The binder covers a patch of loops, strands and helices on a putative pre-16S rRNA nuclease from a candidate division WOR-3 bacterium. This surface mixes exposed hydrophobic side chains with acidic and basic ones.

Target sequence, possibly a single domain: MIPHCWEHTILPMKKERFGRVLAVDYGKKRVGLAWSDEMRLVVTPLKAFDNDETLMQRLISLIKENNVTEVVFGIPIRMSGEEGEIAEEIREFAHELSKRVPGVVVDFFDESLTSKDAETLFRAKHGRHPVGKKDKYLVDSYSAAILLEEFLRRDEDF

The binder is a nanobody, with this starting sequence: QVQLVESGGGLVQAGGTLKLSCAASGSTAGINVMAWYRQAPGKQRELVASILSGGRSKYADSVKGRFTISKDNAENTLYLRMNSLKPEDTAVYYCKAQEDSYDSRADYWGQGTQVTVSS

Computed backbone of the complex, before any changes:
């Protein structure tokens, strides 16, 4: 009847993660998307989806067909730590997604940690201001890409 | 269309060295990632190493320090130099090229080359 062991205190090693990371910039009307390659070296903006009744199934298909192993949702957190109505909607959506794609890590990233602006990136790449519906979708895609670049960069600081 | 042809596999004793090649041809301008995968009998295909068109690379933990991925951009050829080979490295090795952009996604695979490491 010896007490529970003085277990080894070896800190867990950081495990390399493989498979794409899908970033989701969840908005009321549109959802911005971007993902990484399977080694998580490069970020590619993806065409944004409308936020309608088909969204969940379209995301599930994208995840399953492309070896996505982690999904990160951008989430707005106020300085007080209080979350608004959209943040609750994001968390509810992410929870439902996690139930439908078991084995895929679903994570959140505080949007206040990003230092880049999607419209500024649009102007740098295209030499003009975004106008019209097509440009709005592209700006949403860039916003998701910025989010993912910051998320992956923070992992490297470990 | 992109075509990939692997070569350089074979039988080698444990501790030995092999160099795999993957020649890429066709419409290669859109390829932004190239990689080596391997599949042992009865196992799932696993990622071994990747390299970006700019030369940055990354390795699976099981091969770090033993394998080196590189690319000859002038010849459009991907390499995998494998040192200190172990029986656990026995697999069919596949070359992959990936086109990934806002407007299009395409993966291209070679037919594979067998590597067998004897104890």
């Amino acid at each position: 009847m010896i007490p529970h062991c003085w277990e080894h205190t070896i800190l867990p090693m950081k495990k390399e993660r493989f498979g794409r990371v899908l970033a989701v910039d969840y908005g009321k009307k549109r959802v911005g998307l971007a993902w990484s390659d399977e080694m998580r070296l490069v970020v590619t903006p993806l065409k944004a989806f409308d936020n309608d009744e088909t969204l969940m199934q379209r995301l599930i298909s994208l995840i399953k067909e492309n070896n996505v192993t982690e999904v990160v949702f951008g989430i707005p957190i106020r300085m007080s730590g209080e979350e608004g109505e959209i943040a609750e909607e994001i968390r509810e959506f992410a929870h439902e997604l996690s139930k439908r794609v078991p084995g895929v890590v679903v994570d959140f990233f505080d949007e206040s940690l990003t230092s880049k602006d999607a419209e500024t990136l649009f102007r740098a790449k295209h030499g003009r201001h975004p106008v019209g519906k097509k440009d709005k979708y592209l700006v949403d895609s860039y916003s998701a890409a910025i989010l993912l670049e910051e998320f992956l960069r923070r992992d490297e600081d470990f | 269309q992109v075509q990939l042809v692997e070569s350089g596999g074979g039988l080698v004793q444990a501790g030995g060295t092999l160099k795999l090649s993957c020649a890429a041809s066709g419409s290669t301008a859109g390829i932004n990632v190239m990689a080596w995968y391997r599949q042992a009998p009865g196992k799932q295909r696993e990622l071994v190493a990747s390299i970006l068109s700019g030369g940055r690379s990354k390795y699976a933990d099981s091969v770090k320090g033993r394998f080196t991925i590189s690319k000859d951009n002038a010849e459009n050829t991907l390499y995998l130099r494998m040192n200190s080979l172990k029986p656990e490295d026995t697999a069919v090795y596949y070359c992959k090229a990936q086109e990934d952009s806002y407007d299009s996604r395409a993966d291209y695979w070679g037919q594979g080359t067998q590597v067998t490491v004897s104890s």

All structures and binding effects described here are computed, and none is measured. Numbering is sequential along each chain, without antibody conventions. Substitutions are always in the binder, and the partners they touch belong to the target. Each mutant is built on and compared with the baseline, the best design so far.

## Position 56

Arg56 in CDR2 lies against the target's Leu41 and hydrogen-bonds to its backbone. What does Arg56→Ile do?

Predicted binding is reduced, and the starting design remains the baseline. Isoleucine only grazes Leu41. Its shorter side chain cannot donate a hydrogen bond, which probably explains the loss.

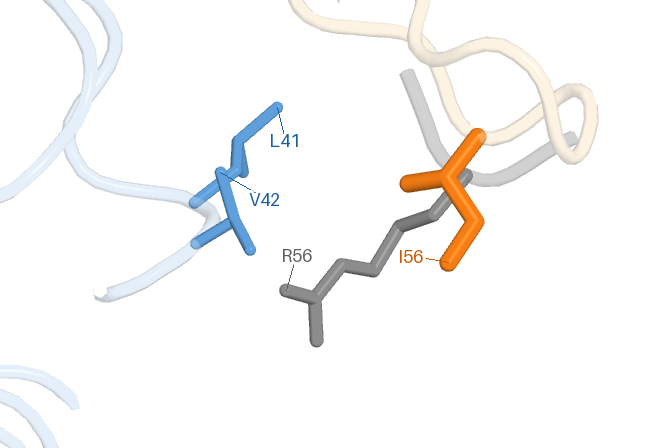
Arg56→Ile beside the target's Leu41 and Val42, with the old side chain gray, the new one orange and target residues blue. These views use one predicted model apiece and draw its polar contacts as dashes; some don't hold up in repeat predictions, and the text doesn't count them.

## Positions 57, 58 and 59

Lys58 forms a salt bridge with the target's Glu16, bonds to the Met39 backbone and rests on Met39 and Leu41. Ser57 and Tyr59 make only light contact. How do Ser57→Gly, Lys58→Leu and Tyr59→Pro fare together?

Predicted affinity is far lower, and the mutant is dropped. No reliable complex emerges. Leucine cannot make lysine's polar bonds, while glycine and proline may disturb the CDR2 backbone.

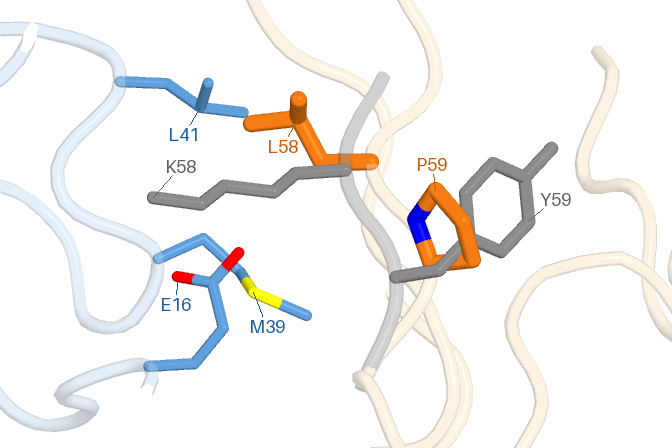
Lys58→Leu and Tyr59→Pro, laid onto the baseline pose, near the target's Glu16, Met39 and Leu41.

## Position 100

Asp100 in CDR3 pairs with the target's Arg20, hydrogen-bonds to Trp35 and touches Thr44. What follows from Asp100→Ser?

This is predicted to diminish binding greatly, so aspartate stays. The binder has no dependable placement, probably because a short, neutral serine cannot replace the salt bridge.

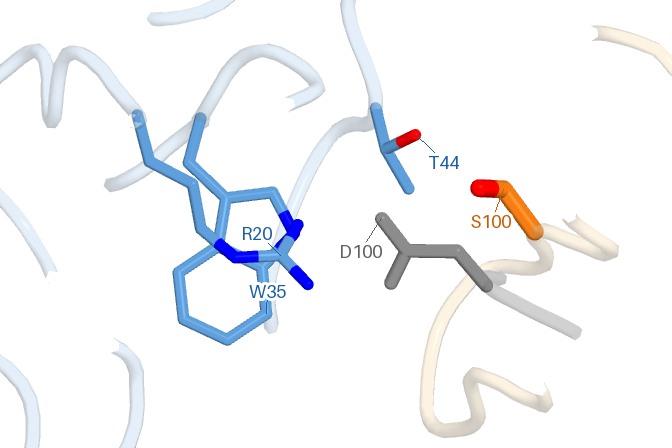
Asp100→Ser with the target's Arg20, Trp35 and Thr44.

## Positions 33, 98, 101 and 102

Tyr102 lies across the target's Pro45, Leu46, Lys47, Leu138 and Ser141, while Val33, Gln98 and Ser101 skim the surface. What happens with Val33→Phe, Gln98→Met, Ser101→Asn and Tyr102→Phe?

Predicted binding is sharply reduced, and the baseline holds. The modelled pose is uncertain. Added bulk at 33 or the missing hydroxyl at 102 could contribute, but the substitutions cannot be judged separately.

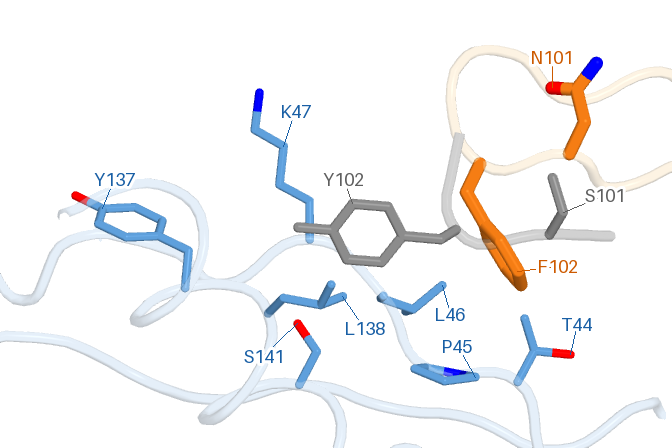
Tyr102→Phe and Ser101→Asn, laid onto the baseline pose, near the target's Thr44 to Lys47, Leu138 and Ser141.

## Position 52

Leu52 in CDR2 sits against the target's Leu41 and Val42. How does Leu52→Ile compare?

Predicted binding is improved, and this mutant becomes the baseline. Isoleucine touches the same partners, so the contacts do not explain the gain. Branching nearer the backbone may suit this hydrophobic patch.

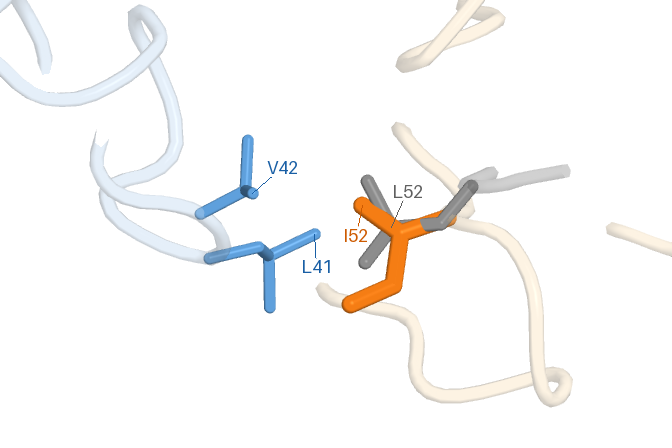
Leu52→Ile against the target's Leu41 and Val42.

## Positions 59, 105 and 107

Arg105 rests on the target's Trp35 and hydrogen-bonds to Asn66. Tyr59 brushes Glu16, Phe18 and Met39, and Asp107 has no lasting partner. What comes of Tyr59→Asp, Arg105→His and Asp107→Tyr?

Predicted affinity is higher, and all three are carried forward. Tyr107 lies against the target's Arg20 and Asn66, hydrogen-bonding to both. His105 keeps arginine's contacts, and Asp59 stays peripheral. Elsewhere, the binder's Leu47 reaches the target's Phe18, Asp61 and Tyr102 gain backbone hydrogen bonds, and Asp100 loses Trp35. Tyrosine's ring and hydroxyl offer a plausible, though unisolated, source of the gain.

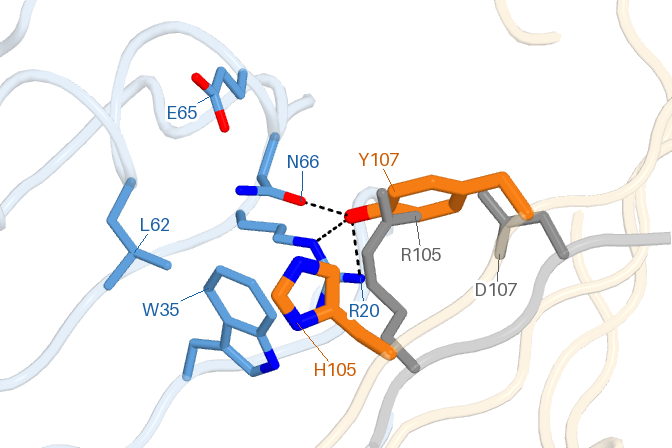
Arg105→His and Asp107→Tyr near the target's Arg20, Trp35 and Asn66.

## Positions 50, 59, 98 and 102

Ser50 touches the target's Met39, and Asp59 and Gln98 make glancing contacts. Tyr102 covers Leu46, Lys47, Leu138 and Ser141, with a backbone bond to Lys47. What do Ser50→Leu, Asp59→Glu, Gln98→Lys and Tyr102→Ser do?

They are predicted to diminish binding severely, and none is kept. No convincing pose is found. Serine at 102 probably leaves its patch uncovered, and leucine at 50 may crowd Met39.

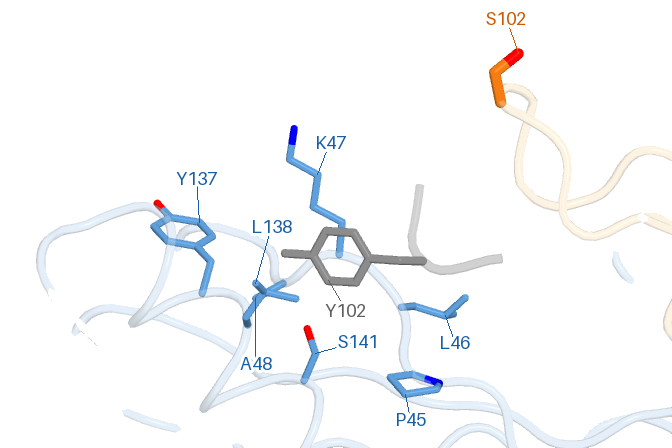
Tyr102→Ser, laid onto the baseline pose, near the target's Leu46, Lys47, Leu138 and Ser141.

## Position 100 again

Asp100 still pairs with the target's Arg20 and touches Thr44. How does Asp100→Asn fare?

Predicted affinity is much lower, so aspartate is retained. Asparagine keeps Thr44, but its link to Arg20 is only a hydrogen bond. The recently gained contacts of the binder's Leu47, Asp61 and Tyr102 also vanish. Since asparagine has nearly aspartate's shape, this result and the serine one point to the negative charge.

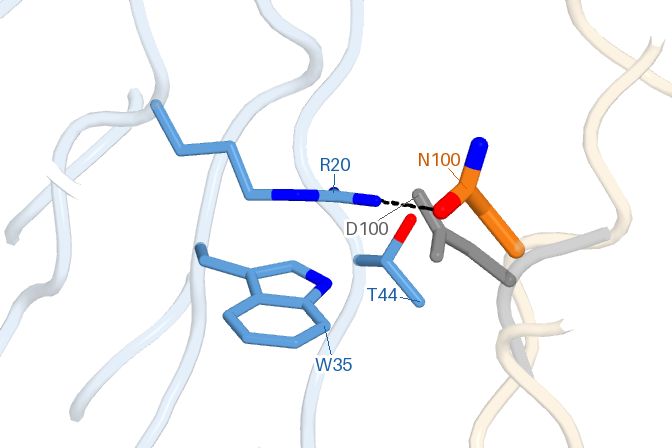
Asp100→Asn with the target's Arg20, Trp35 and Thr44.

## Positions 52, 57, 59 and 98

Ile52 contacts the target's Leu41 and Val42. Ser57 grazes Leu41, Asp59 grazes Glu16 and Met39, and Gln98 grazes Arg20 and Asp37. What results from Ile52→Val, Ser57→Asn, Asp59→His and Gln98→Asn?

The set is predicted to boost binding and becomes the baseline. Val52 keeps both partners, while Asn57 and His59 remain marginal. Asn98 hydrogen-bonds to the target's Glu38 as the binder's Tyr37 lets go of it. That exchange may help, as may removing an acid near Glu16, but neither is tested alone.

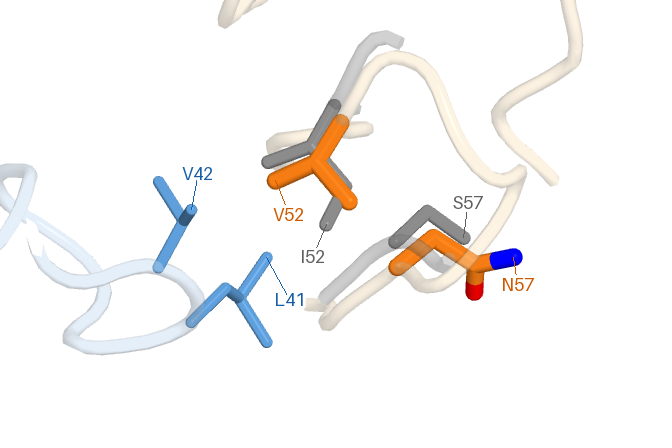
Ile52→Val and Ser57→Asn beside the target's Leu41 and Val42.

## Positions 32, 56 and 58

Arg56 now bridges to the target's Glu156 as well as bonding to the Leu41 backbone. Lys58 rests on Met39 and Leu41, and Asn32 brushes Val42 and Thr44. What about Asn32→Leu, Arg56→Tyr and Lys58→Leu?

Predicted binding is greatly reduced, and the mutant is set aside. Its placement is unresolved. Removing positive charges from a region flanked by the target's Glu16 and Glu156 is a plausible cause.

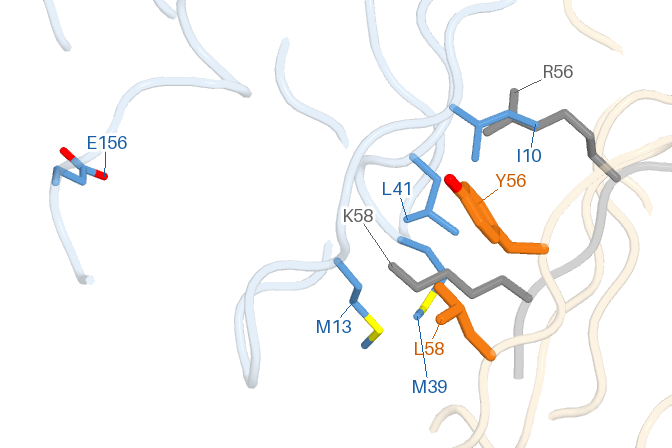
Lys58→Leu and Arg56→Tyr near the target's Met39, Leu41 and Glu156.

## Position 32

Asn32 in CDR1 lightly touches the target's Val42 and Thr44. What is the effect of Asn32→Thr?

Predicted binding is essentially unchanged, and asparagine stays. Threonine makes no persistent contact, suggesting that this position contributes little.

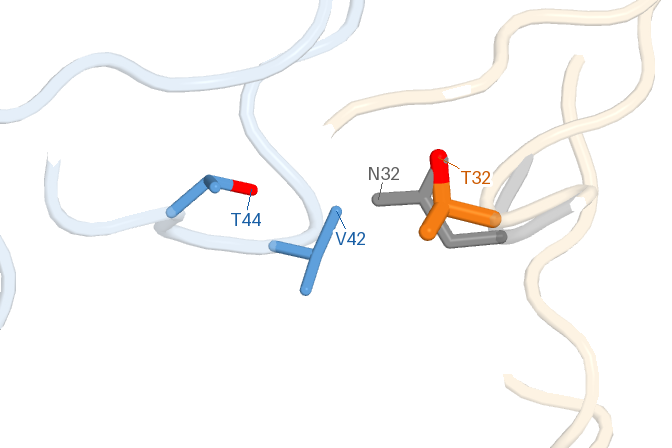
Asn32→Thr near the target's Val42 and Thr44.

## Position 101

Ser101 skims the target's Thr44, Pro45 and Leu46. What does Ser101→Arg bring?

Predicted affinity is about the same, so the baseline stands. Arginine skims the same residues and finds no acidic partner, so its extra length and charge apparently go unused.

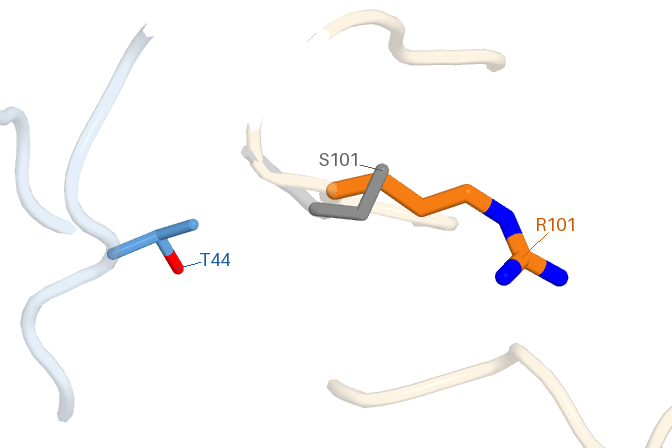
Ser101→Arg beside the target's Thr44.

## Positions 52, 56, 98 and 102

Val52 and Arg56 both engage the target's Leu41, Asn98 bonds to Glu38, and Tyr102 covers the patch around Leu138. How do Val52→Phe, Arg56→Met, Asn98→Ser and Tyr102→Val perform?

Predicted affinity falls steeply, and all are discarded. No trustworthy pose remains. Methionine cannot form arginine's salt bridge, phenylalanine may be too bulky and valine too short, but their shares are unknown.

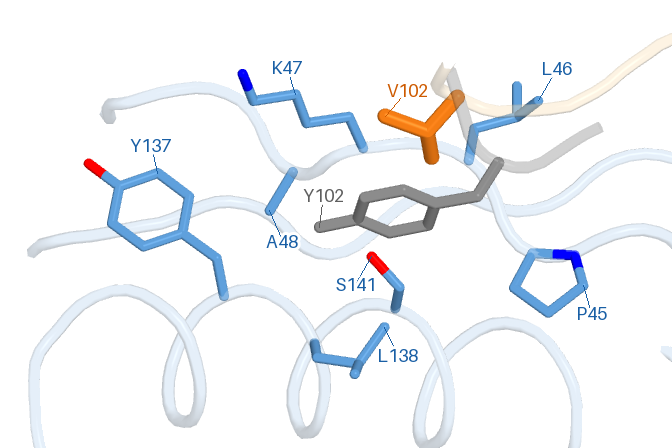
Tyr102→Val, laid onto the baseline pose, near the target's Leu46, Lys47, Leu138 and Ser141.

## Positions 33, 58, 102 and 107

Val33 touches the target's Asp37, Lys58 lies on Met39 and Leu41, Tyr102 spans Leu46 to Leu138 across the surface, and Tyr107 bonds to Arg20 and Asn66. What follows from Val33→Pro, Lys58→Pro, Tyr102→Phe and Tyr107→Glu?

Predicted binding is heavily reduced, leaving the baseline in place. The complex cannot be modelled with confidence. The prolines may distort the binder, and glutamate offers no ring to lay against Arg20. With so much changed, phenylalanine cannot be blamed.

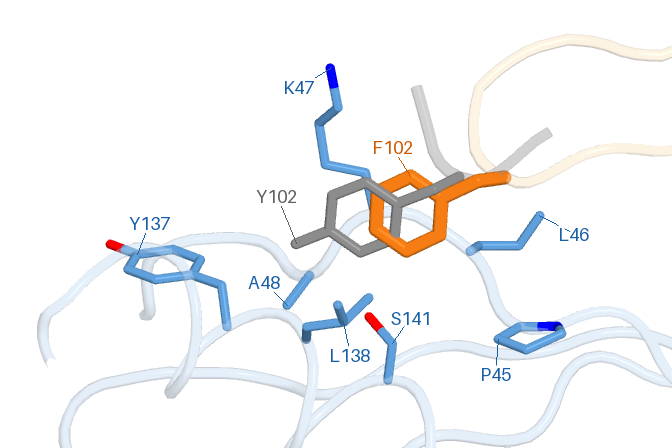
Tyr102→Phe near the target's Leu46, Lys47, Leu138 and Ser141.

## Positions 32, 50 and 107

Asn32 brushes the target's Val42 and Thr44, Ser50 touches Met39, and Tyr107 bonds to Arg20 and Asn66. What do Asn32→Ile, Ser50→Asp and Tyr107→Trp do together?

Predicted affinity is far lower, and none is adopted. Ile32 stays marginal. Asp50 keeps Met39 but sits near the target's Asp37, where repulsion is likely. Trp107 loses tyrosine's hydrogen bonds and only grazes Glu65 and Asn66, while the binder's His105 also releases Asn66. Asp100 regains contact with Trp35, apparently too little to compensate.

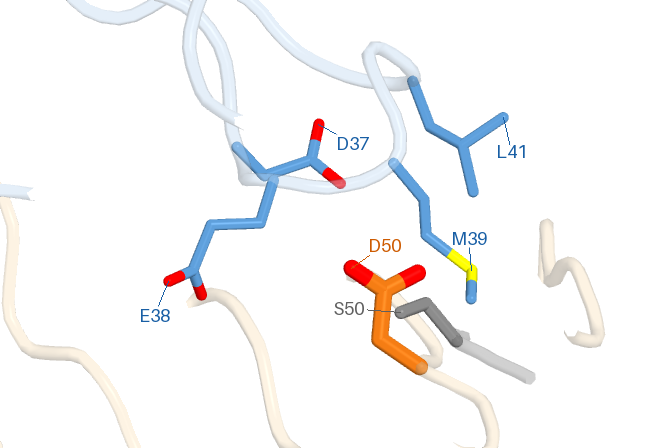
Ser50→Asp near the target's Asp37, Glu38, Met39 and Leu41.

## Positions 50, 57 and 102

Ser50 touches the target's Met39, Asn57 grazes Leu41, and Tyr102 covers Leu46, Lys47, Leu138 and Ser141. What happens with Ser50→Gly, Asn57→Tyr and Tyr102→Leu?

Predicted binding is roughly unchanged, and the baseline is kept. Gly50 and Tyr57 make only faint contact. Leu102 lies on Pro45, Leu46, Lys47 and Leu138, without the backbone bond. The binder's Lys58 regains its salt bridge to the target's Glu16 as Asp61 loses its bond there. A ring at 102 thus seems dispensable, at least in this combination.

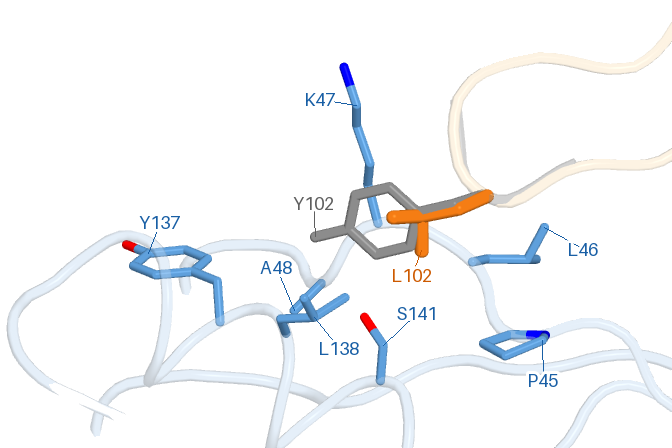
Tyr102→Leu near the target's Pro45, Leu46, Lys47 and Leu138.

## Positions 57, 105 and 107

Asn57 grazes the target's Leu41, His105 contacts Trp35 and Asn66, and Tyr107 bonds to Arg20 and Asn66. What comes of Asn57→Ser, His105→Lys and Tyr107→Asp?

They are predicted to diminish binding and are not kept. Ser57 and Lys105 preserve the old contacts, but Asp107 hardly reaches Arg20 despite its opposite charge. The binder's Tyr37 takes back the target's Glu38 from Asn98, and Lys58 bonds to the Met39 backbone. Losing tyrosine's contacts is the likeliest cause.

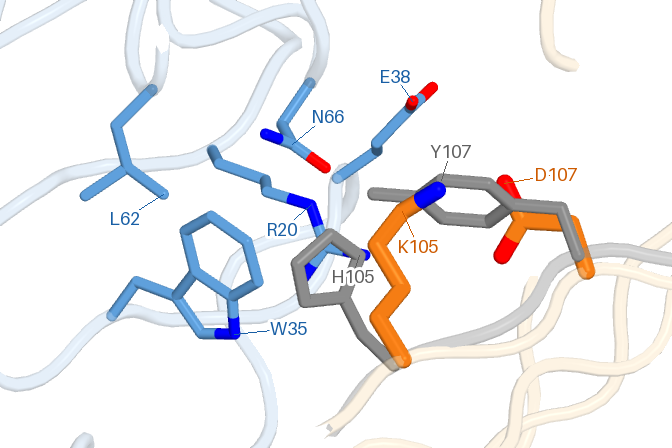
His105→Lys and Tyr107→Asp near the target's Arg20, Trp35 and Asn66.

## What this target wants

The best design carries Leu52→Val, Ser57→Asn, Tyr59→His, Gln98→Asn, Arg105→His and Asp107→Tyr. Its predicted binding is greatly improved over the start, with a confidently modelled interface.

Final sequence: QVQLVESGGGLVQAGGTLKLSCAASGSTAGINVMAWYRQAPGKQRELVASIVSGGRNKHADSVKGRFTISKDNAENTLYLRMNSLKPEDTAVYYCKANEDSYDSHAYYWGQGTQVTVSS

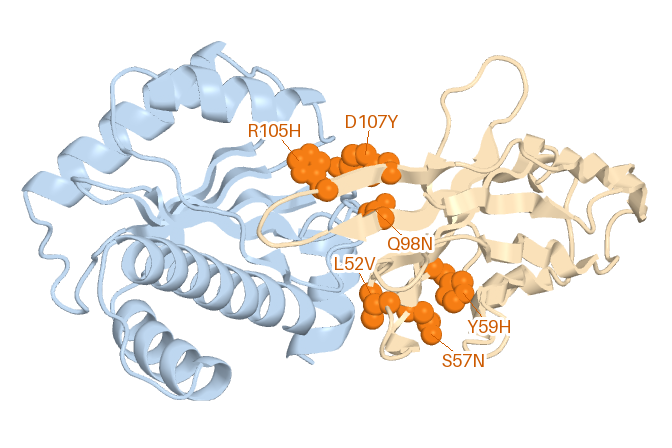
The final complex, with the target pale blue, the binder pale orange and side chains that differ from the start as orange spheres.

In CDR3, the predictions favor aspartate at 100 against the target's Arg20, and tyrosine at 107 to reach Arg20 and Asn66. Position 102 suits tyrosine, or possibly leucine, over Leu46, Lys47 and Leu138. Histidine, arginine and lysine at 105 all reach Trp35 and Asn66, while the binder's Lys96 and Asn98 hold the target's Glu38.

In CDR2, they favor isoleucine or valine at 52 against the target's Leu41 and Val42, arginine at 56 for the Leu41 backbone and Glu156, and a small, neutral residue at 50 beside Met39. Lys58 is best retained, although it is only ever replaced alongside other residues. Positions 32, 57 and 101 appear more forgiving.

The predictions argue most clearly against neutralizing Asp100 or trading Arg56 for a hydrophobic residue. More tentatively, they disfavor an acid or bulk at 50, short side chains at 102, replacing Tyr107, and prolines at 33, 58 or 59.